Fitting a nanobody to a helical site on a TrbI F-type domain-containing protein

How does a protein loop hold on to a helical surface where oily side chains lie among charged and polar ones? Hydrocarbon gains from being covered, while a charge taken out of water needs a partner in return. That is the problem posed by this site on a TrbI F-type domain-containing protein from Sphingomonadales. Every structure and binding outcome here comes from computational prediction, and none has been measured.

The target sequence is MSRELARPREQIVTVRLAETIARFVDAEARAQKDPQEGQARTLAYLKAAEAAVQDMGTGGRVVLVAEAVLAGEVPDATPELERRIAARLSPEKHP

The starting binder, a nanobody of 126 residues, is QVQLVESGGGLVQAGGSLRLSCAASGNDDDNTIVGWYRQTPGSQRELVATINVNNLDYAGNTNYVDSVKGRFTISGDNAKNTVYLQMSSLKPEDTAVYYCNLRVIFKVVGISLDYWGQGTQVTVSS

The predicted pose of the binder on its target:
């Protein structure tokens, strides 16, 4: 009974968005590179993060920040977010 | 990389006019607000006017500080990636360095970035 009733028609996942961005900011501070290059990398990162979250929210899936969950268990999709950001920032091309 | 170049400053008599330009490069983001700020020595940078360049036809896309309403007009030309500040009926009190600010807003991640130009001097003699 409860398994059939609980089968999701939509998937709800969470991401640790603030922590993910904070990790990038910390890494940039340690790099101690040219400020103009740092600004360019930050812009590229935020574009990639915004697009990655939007892409994760397609196909009937709902993406919440982890802080929005007050109770219950919701799958943590932060690793997917991180993979999607990394893929969008990669200069690598298919041969 | 975002770069802003201000131009159009100079020396003008009270009651005169100037048009400032802010040419932007390296920005193609959808949620962008451009502003003009001004600063005199010993004071904080003051907001003058803003425009949402993603909605140029909306009458509510601009804002002005009260001291310039009716005298200054902010406008945009997205084909040239340029924002203008038309300054008319200039007063000695308008003397300042004028700075262009470009703010990119990432609504989904909830962050905005600010970029600043070098500034252009406006001097209004009495």
């Amino acid at each position: 009974m409860s398994r059939e009733l609980a089968r999701p028609r939509e998937q709800i996942v969470t991401v640790r968005l603030a922590e993910t961005i904070a990790r990038f900011v910390d890494a940039e501070a340690r790099a101690q590179k040219d400020p103009q290059e740092g600004q360019a990398r930050t812009l590229a990162y935020l574009k990639a993060a915004e697009a990655a979250v939007q892409d994760m929210g397609t196909g009937g899936r709902v993406v919440l920040v982890a802080e929005a969950v007050l109770a219950g268990e919701v799958p943590d999709a932060t690793p997917e977010l991180e993979r999607r950001i990394a893929a969008r920032l990669s200069p690598e091309k298919h041969p | 990389q975002v770069q802003l170049v201000e131009s159009g400053g100079g020396l003008v008599q009270a009651g005169g006019s100037l048009r400032l330009s802010c040419a932007a490069s390296g920005n193609d983001d959808d949620n962008t607000i451009v502003g003009w700020y001004r600063q005199t020595p010993g004071s904080q940078r003051e907001l003058v006017a803003t425009i949402n360049v993603n909605n140029l036809d909306y009458a509510g896309n601009t804002n002005y500080v009260d001291s310039v309403k009716g005298r200054f007009t902010i406008s945009g030309d997205n084909a040239k990636n340029t924002v203008y500040l038309q300054m008319s009926s200039l007063k000695p009190e308008d003397t300042a360095v004028y700075y262009c600010n470009l703010r990119v807003i990432f609504k989904v991640v909830g962050i905005s970035l600010d970029y600043w130009g070098q500034g252009t001097q406006v001097t209004v003699s009495s």

Numbering runs sequentially along each chain and follows no antibody scheme. At the start, the binder's CDR3 loop lies against the target's helices through Phe106, Val108, Val109, Ile111 and Leu113, and the backbone of positions 107 to 109 hydrogen-bonds to target Glu50. Binder Asp28, in CDR1, forms a salt bridge with target Lys47, and framework Gln1 hydrogen-bonds to target Gln36. Each trial is compared with the parent, meaning the best design so far. Mutations are always in the binder.

What does p.Gly26Tyr/p.Asp28Asn/p.Phe106Ser/p.Ile111Leu do? Gly26 has no steady contact and Asp28 pairs with target Lys47. Phe106 rests on the target's Leu43, Leu46, Lys47 and Glu50, and Ile111 on its Ile21 and Leu46. The result is a large predicted loss, with no reliable placement of the binder. Removing both a ring and a charge may be responsible, but the four mutations cannot be separated.

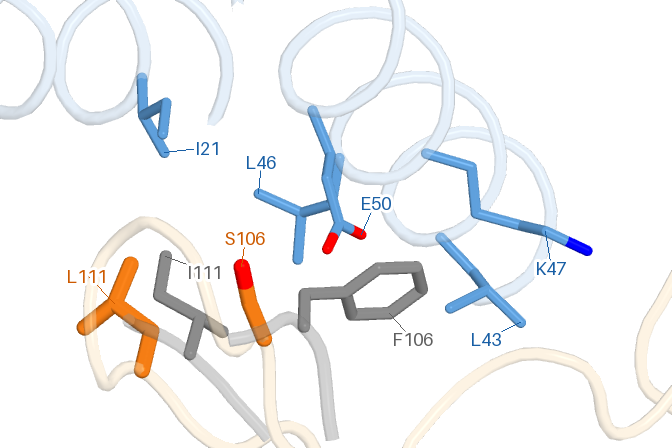
The p.Phe106Ser/p.Ile111Leu mutations near target Ile21, Leu43, Leu46, Lys47 and Glu50, with old side chains gray, new ones orange and target residues blue. In every panel, a dashed line is a polar contact in that particular model; a bond that most other predictions lack is treated as absent in the text.

What about p.Leu113Lys alone, at a CDR3 position that covers target Thr42, Leu43 and Leu46? The predicted loss is large, and the complex has no dependable arrangement. Lysine probably fares poorly because it brings a charge to a mostly nonpolar patch that cannot compensate it.

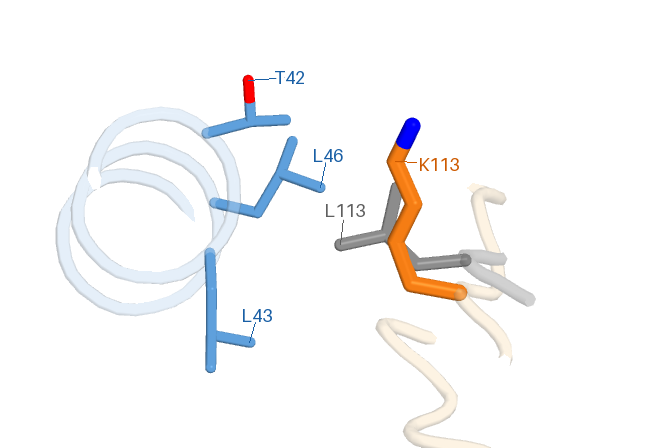
The p.Leu113Lys mutation beside target Thr42, Leu43 and Leu46.

How does one extra carbon, p.Val109Ile, play out? Val109 touches target Leu17 and Ala49, and its backbone bonds to Glu50. This is a predicted gain, and the variant becomes the parent. Ile109 keeps those contacts and also reaches target Leu46 and Val53, so it seems to fill hydrophobic space that valine leaves empty. In this new parent, binder Asp29 also pairs with target Lys47.

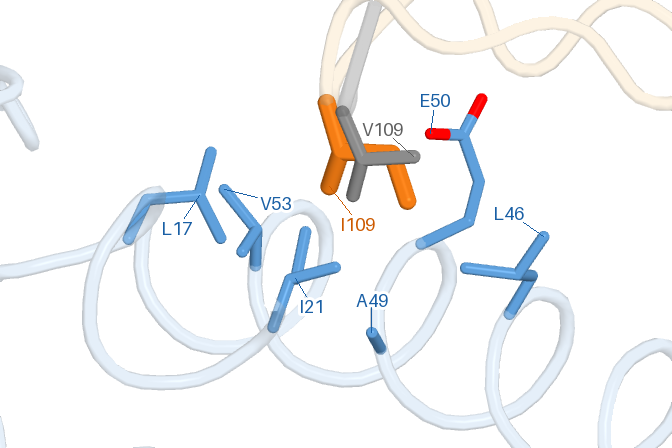
The p.Val109Ile mutation among target Leu17, Ile21, Leu46, Ala49, Glu50 and Val53.

Where does p.Phe106Asn/p.Ile109Gly/p.Ile111Ser/p.Leu113Ile lead? Together, the four original CDR3 side chains cover a target strip that includes Leu17, Ile21, Leu43, Leu46 and Val53. A large predicted loss follows, and no trustworthy binding geometry emerges. Asparagine, glycine and serine likely offer too little hydrocarbon to cover that strip.

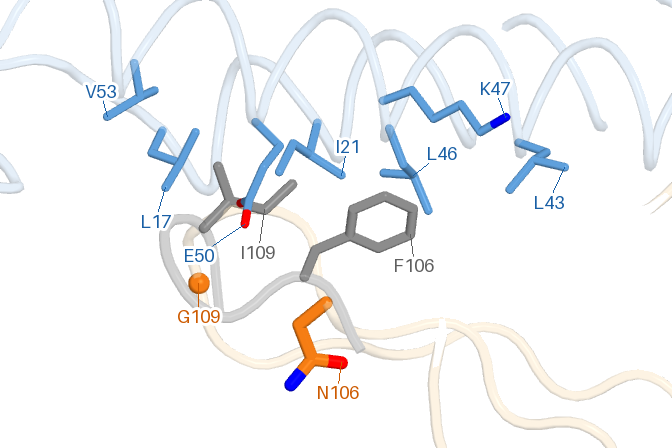
The p.Phe106Asn/p.Ile109Gly mutations laid onto the parent's pose, near target Leu17, Leu43, Leu46, Lys47 and Val53.

What happens with p.Asp29Glu/p.Ile111Thr/p.Leu113Ser/p.Tyr115Asp? Asp29 pairs with target Lys47, Ile111 and Leu113 share target Leu46 and its neighbors, and Tyr115 leans on target Gln39. Again the predicted loss is large and the binder's position is uncertain. Glutamate preserves the charge at 29, so suspicion falls more on the polar CDR3 replacements, though none is tested alone.

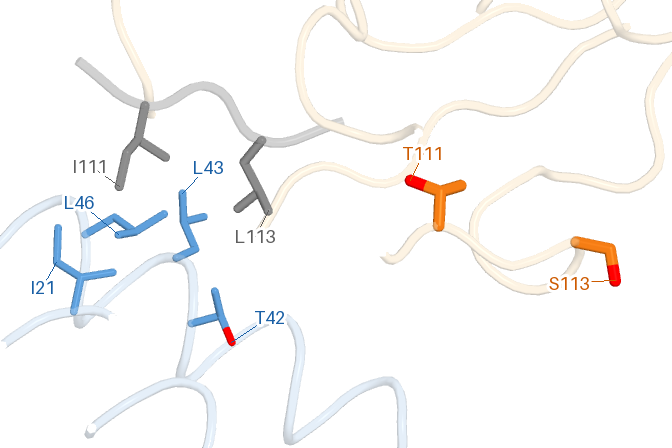
The p.Ile111Thr/p.Leu113Ser mutations laid onto the parent's pose, near target Ile21, Thr42, Leu43 and Leu46.

How does the loop respond to p.Phe106Leu/p.Lys107Leu/p.Ile111Ser/p.Leu113Phe? Lys107 bonds to target Glu50 through its backbone, while the other three all touch target Leu46. The variant suffers a large predicted loss. Phe113 extends to target Gln39, but Leu106 gives up Leu43, Leu107 only grazes Glu50, and Ser111 leaves Ile21 and scarcely meets Leu46. Binder Gln1 also loses target Gln36. Extra contact at one end apparently cannot repay these losses.

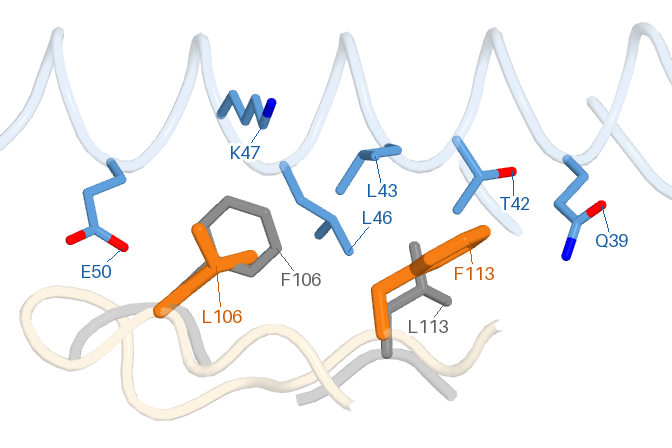
The p.Phe106Leu/p.Leu113Phe mutations beside target Gln39, Thr42, Leu43, Leu46, Lys47 and Glu50.

What does p.Ile109Trp make of the space between target Leu17, Leu46, Ala49 and Val53, where isoleucine now sits? It brings a large predicted loss, without a credible bound structure. Since isoleucine improves on valine here, the likely lesson is that this hollow has room for another carbon but not for a rigid double ring.

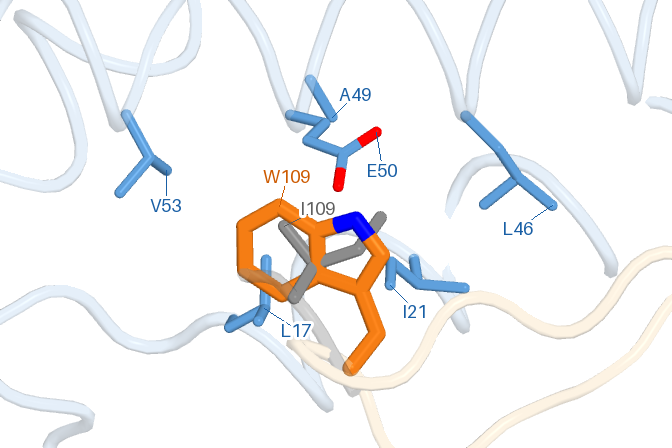
The p.Ile109Trp mutation with target Leu17, Ile21, Leu46, Ala49, Glu50 and Val53.

And p.Asp29Pro/p.Phe106Leu/p.Val108Ala/p.Leu113Arg? Asp29 pairs with target Lys47, Phe106 and Leu113 both cover Leu43 and Leu46, and Val108 touches Glu50, Val53 and Gln54. The answer is a predicted loss. Pro29 has no steady partner, Leu106 misses Leu43, Ala108 misses Val53, and Arg113 retains only Leu46. The backbone bond from binder Ile109 to Glu50 also goes. Thinner coverage plausibly explains the direction, but the contacts do not explain why this variant loses less than lysine at 113 alone.

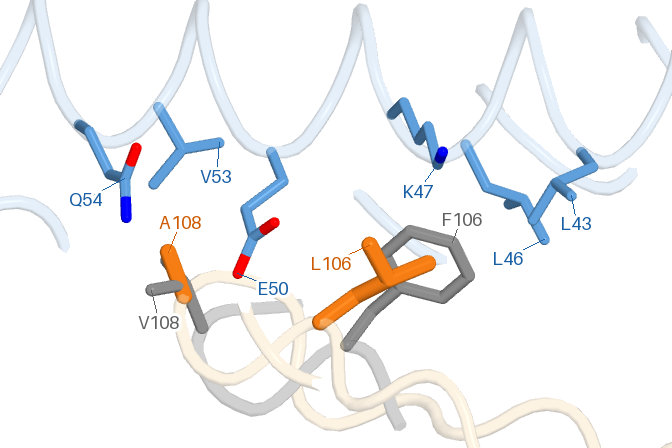
The p.Phe106Leu/p.Val108Ala mutations near target Leu43, Leu46, Lys47, Glu50, Val53 and Gln54.

What comes of p.Asp28Trp/p.Asp29Tyr/p.Phe106Ile/p.Leu113Phe? Both aspartates form salt bridges with target Lys47, and Phe106 and Leu113 lie on the neighboring leucines. The predicted loss is a large one. Trp28 finds no lasting partner, Tyr29 settles on target Leu43 and Lys47, Ile106 keeps only Leu46 and Lys47, and Phe113 adds Gln39. New backbone bonds reach Lys47, but binder residues 108 and 109 lose contact with Val53 and Ala49 respectively. The loop may be shifting away from its earlier fit.

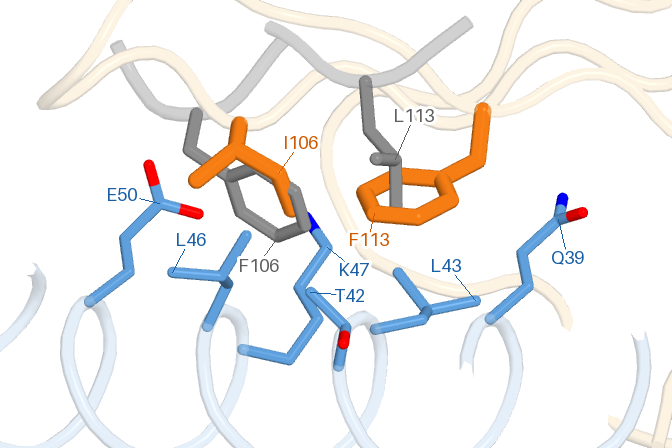
The p.Phe106Ile/p.Leu113Phe mutations beside target Gln39, Thr42, Leu43, Leu46, Lys47 and Glu50.

How does p.Asp28Thr/p.Asp30Gln/p.Thr32Ser/p.Val108Ile fare? Asp28 pairs with target Lys47, Asp30 and Thr32 have no steady contacts, and Val108 meets target Glu50, Val53 and Gln54. Here there is a predicted gain, and all four mutations pass into the new parent. Thr28 bonds to Lys47 through its backbone, Gln30 brushes Lys47 and Glu50, Ser32 stays uninvolved, and Ile108 keeps valine's partners. Binder Gln1 loses its hydrogen bond to Gln36. Less negative charge near Glu50 or fuller packing at 108 could help, but neither is isolated.

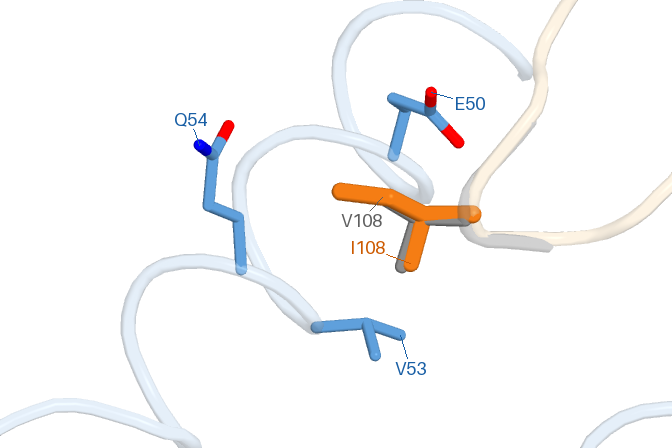
The p.Val108Ile mutation beside target Glu50, Val53 and Gln54.

What follows from p.Asp29Gly/p.Lys107Pro/p.Ile108Gly/p.Ser112Thr? Asp29 holds the salt bridge to target Lys47, Lys107 and Ile108 make backbone bonds to Glu50, Ile108 also covers Val53 and Gln54, and Ser112 has no regular partner. A large predicted loss results. The salt bridge disappears, Gly108 keeps only its backbone bond, and positions 107 and 109 lose theirs. Proline has no amide hydrogen to donate and glycine adds flexibility, so together they may disturb the backbone around Glu50.

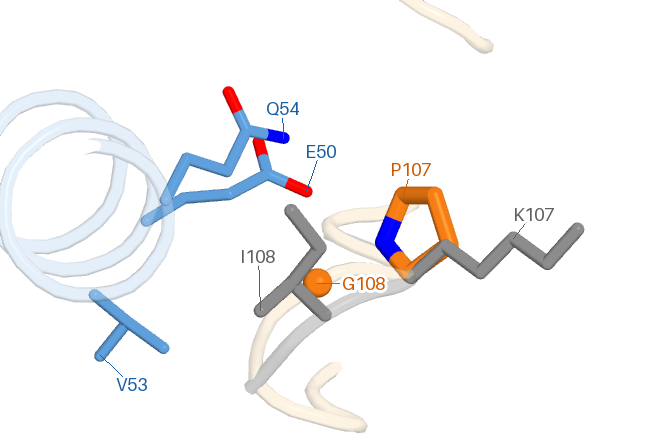
The p.Lys107Pro/p.Ile108Gly mutations near target Glu50, Val53 and Gln54.

What is the effect of p.Gln30Arg/p.Ile108His/p.Ile109Val/p.Ile111Tyr? Gln30 lightly touches target Lys47 and Glu50, while the three isoleucines cover the region from Val53 to Ile21. On balance, it is a predicted loss. Arg30 gains a salt bridge to Glu50, His108 hydrogen-bonds to Gln54, and Tyr111 retains Ile21 and Leu46. However, both 108 and 109 lose Val53, and Val109 also loses Leu46 and its backbone bond. The new polar links seem not to make up for this.

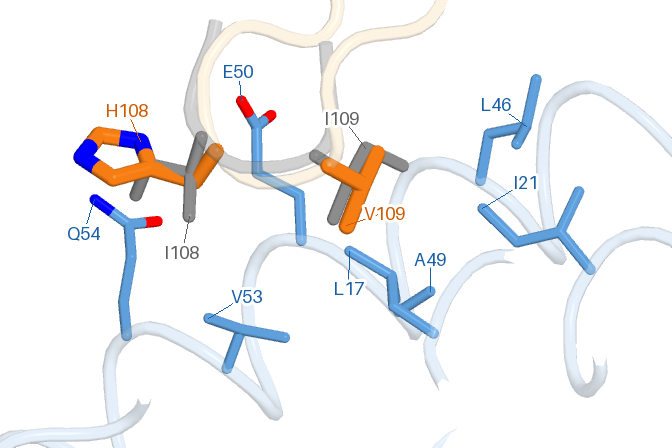
The p.Ile108His/p.Ile109Val mutations among target Leu17, Leu46, Ala49, Glu50, Val53 and Gln54.

What does p.Asn52Pro do in CDR2, where asparagine has no steady contact with the target? Predicted binding is essentially unchanged, and the parent stays. Pro52 makes no steady contact either, which suggests that this position contributes little to the interface.

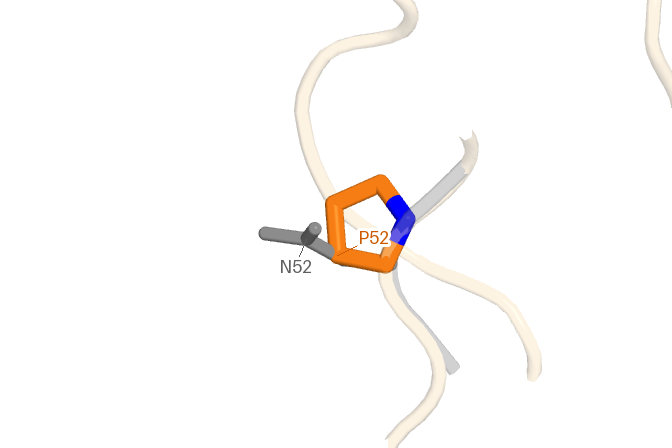
The p.Asn52Pro mutation, with no target residue close enough to be drawn.

How about p.Thr28Asp/p.Phe106Leu/p.Ile111Val/p.Tyr115Lys? Thr28 bonds to target Lys47 by its backbone, Phe106 covers Leu43 and its neighbors, Ile111 touches Ile21 and Leu46, and Tyr115 skims Gln39 and Leu43. The set yields a large predicted loss. Asp28 regains its salt bridge, but Leu106 misses Leu43, Val111 leaves Ile21 and hardly reaches Leu46, and Lys115 has no steady contact. The reduced nonpolar coverage probably outweighs the restored charge pair.

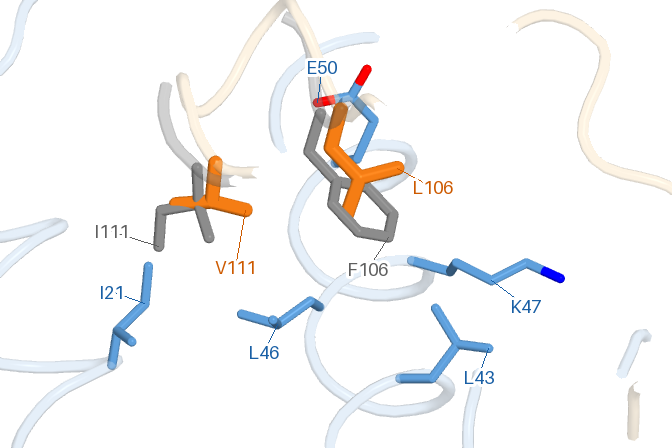
The p.Phe106Leu/p.Ile111Val mutations near target Ile21, Leu43, Leu46, Lys47 and Glu50.

What should we expect of p.Thr28Ile/p.Phe106Tyr/p.Ile108Val/p.Tyr115Phe? Thr28 bonds to target Lys47, Phe106 spans Leu43 to Glu50, Ile108 meets Glu50, Val53 and Gln54, and Tyr115 skims Gln39 and Leu43. The comparison shows a predicted loss. Val108 keeps the same partners and Phe115 sits more firmly, but Ile28 loses Lys47, and both Tyr106 and Leu113 lose Leu43. Binder Ile109 also drops its backbone bond. Keeping a ring at 106 may not suffice, although tyrosine's share in the result is unknown.

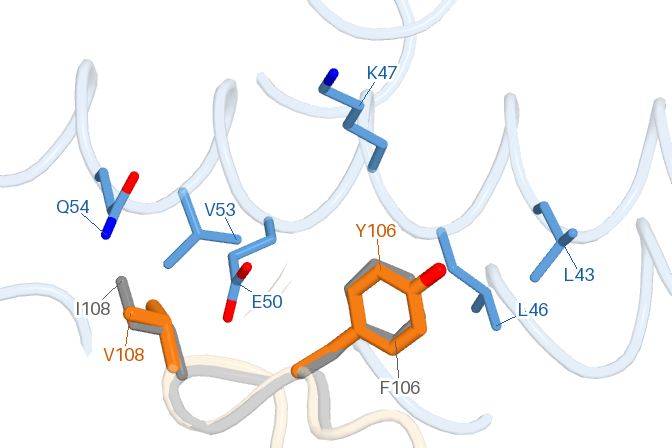
The p.Phe106Tyr/p.Ile108Val mutations beside target Leu43, Leu46, Lys47, Glu50, Val53 and Gln54.

What does p.Phe106Leu do by itself, replacing the ring that lies across target Leu43, Leu46, Lys47 and Glu50? It produces a predicted loss. Leu106 holds only Leu46 and Glu50. Both side chains are hydrophobic, so the difference probably lies in the reach and flat face of phenylalanine.

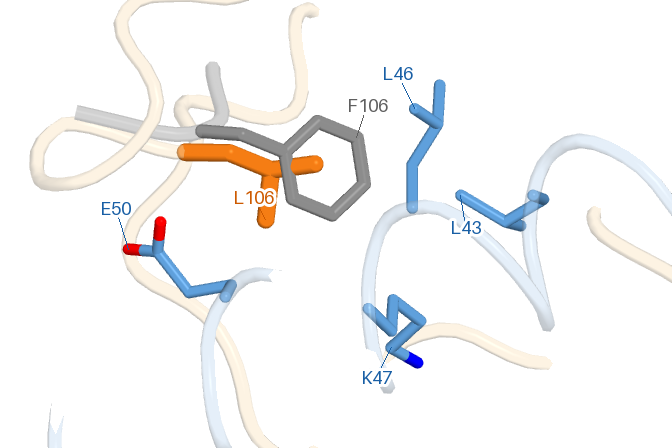
The p.Phe106Leu mutation against target Leu43, Leu46, Lys47 and Glu50.

Where does p.Thr28Ser/p.Asp29Glu/p.Phe106Pro/p.Ile108His take the design? Thr28 and Asp29 engage target Lys47, and Phe106 and Ile108 lie on either side of Glu50. The outcome is a large predicted loss, with no convincing placement on the target. The CDR1 mutations are conservative, so proline at 106, which removes the ring and constrains the backbone, is a plausible but unproven cause.

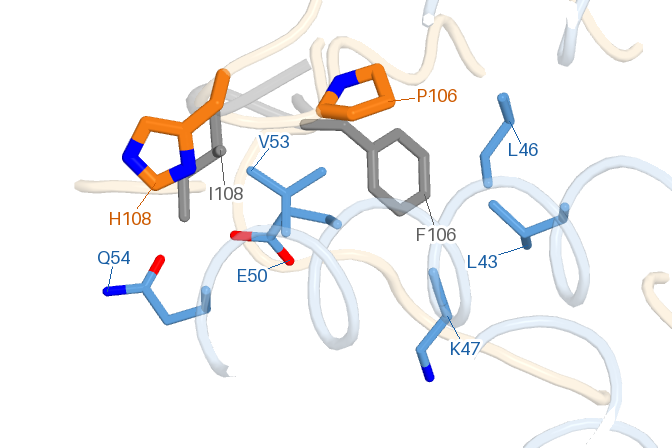
The p.Phe106Pro/p.Ile108His mutations near target Leu43, Leu46, Lys47, Glu50, Val53 and Gln54.

How does p.Phe106Ile compare, in place of the same ring on target Leu43, Leu46, Lys47 and Glu50? The predicted loss is large, and the binder has no well-defined position. Isoleucine branches closer to the backbone than leucine does, which may add a poor fit to the cost of the missing ring.

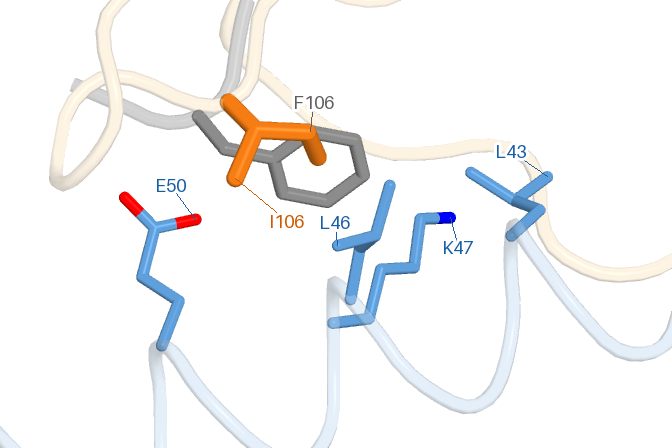
The p.Phe106Ile mutation with target Leu43, Leu46, Lys47 and Glu50.

The best design overall carries p.Asp28Thr/p.Asp30Gln/p.Thr32Ser/p.Val108Ile/p.Val109Ile. It is a predicted gain over the start, though its modelled interface is only moderately certain.

Its sequence is QVQLVESGGGLVQAGGSLRLSCAASGNTDQNSIVGWYRQTPGSQRELVATINVNNLDYAGNTNYVDSVKGRFTISGDNAKNTVYLQMSSLKPEDTAVYYCNLRVIFKIIGISLDYWGQGTQVTVSS

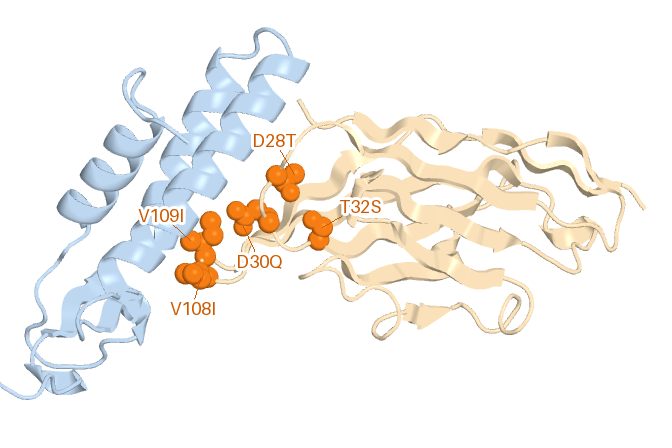
The whole final complex, with the target pale blue, the binder pale orange and side chains that differ from the start as orange spheres.

So what does this target want from a binder? The predictions favor a CDR3 whose hydrophobic side chains closely match the helical surface. They favor phenylalanine at 106, across target Leu43, Leu46, Lys47 and Glu50, and isoleucine at 109, among Leu17, Leu46, Ala49 and Val53. At 113, leucine is preferred to lysine over Leu43 and Leu46. Single mutations support these choices. Isoleucine at 111, against Ile21 and Leu46, and isoleucine or valine at 108, against Val53, rest on combined mutations and are less certain.

Around this core, the favored designs keep the backbone of 107 to 109 bonded to target Glu50, and the best meets Lys47 with Asp29 and the backbone of Thr28. The predictions argue against a smaller side chain at 106, a bulky ring at 109, small polar residues or charges on the hydrophobic strip, and probably proline or glycine in the segment that holds Glu50. In these models, no variant that trades nonpolar coverage for a new salt bridge comes out ahead.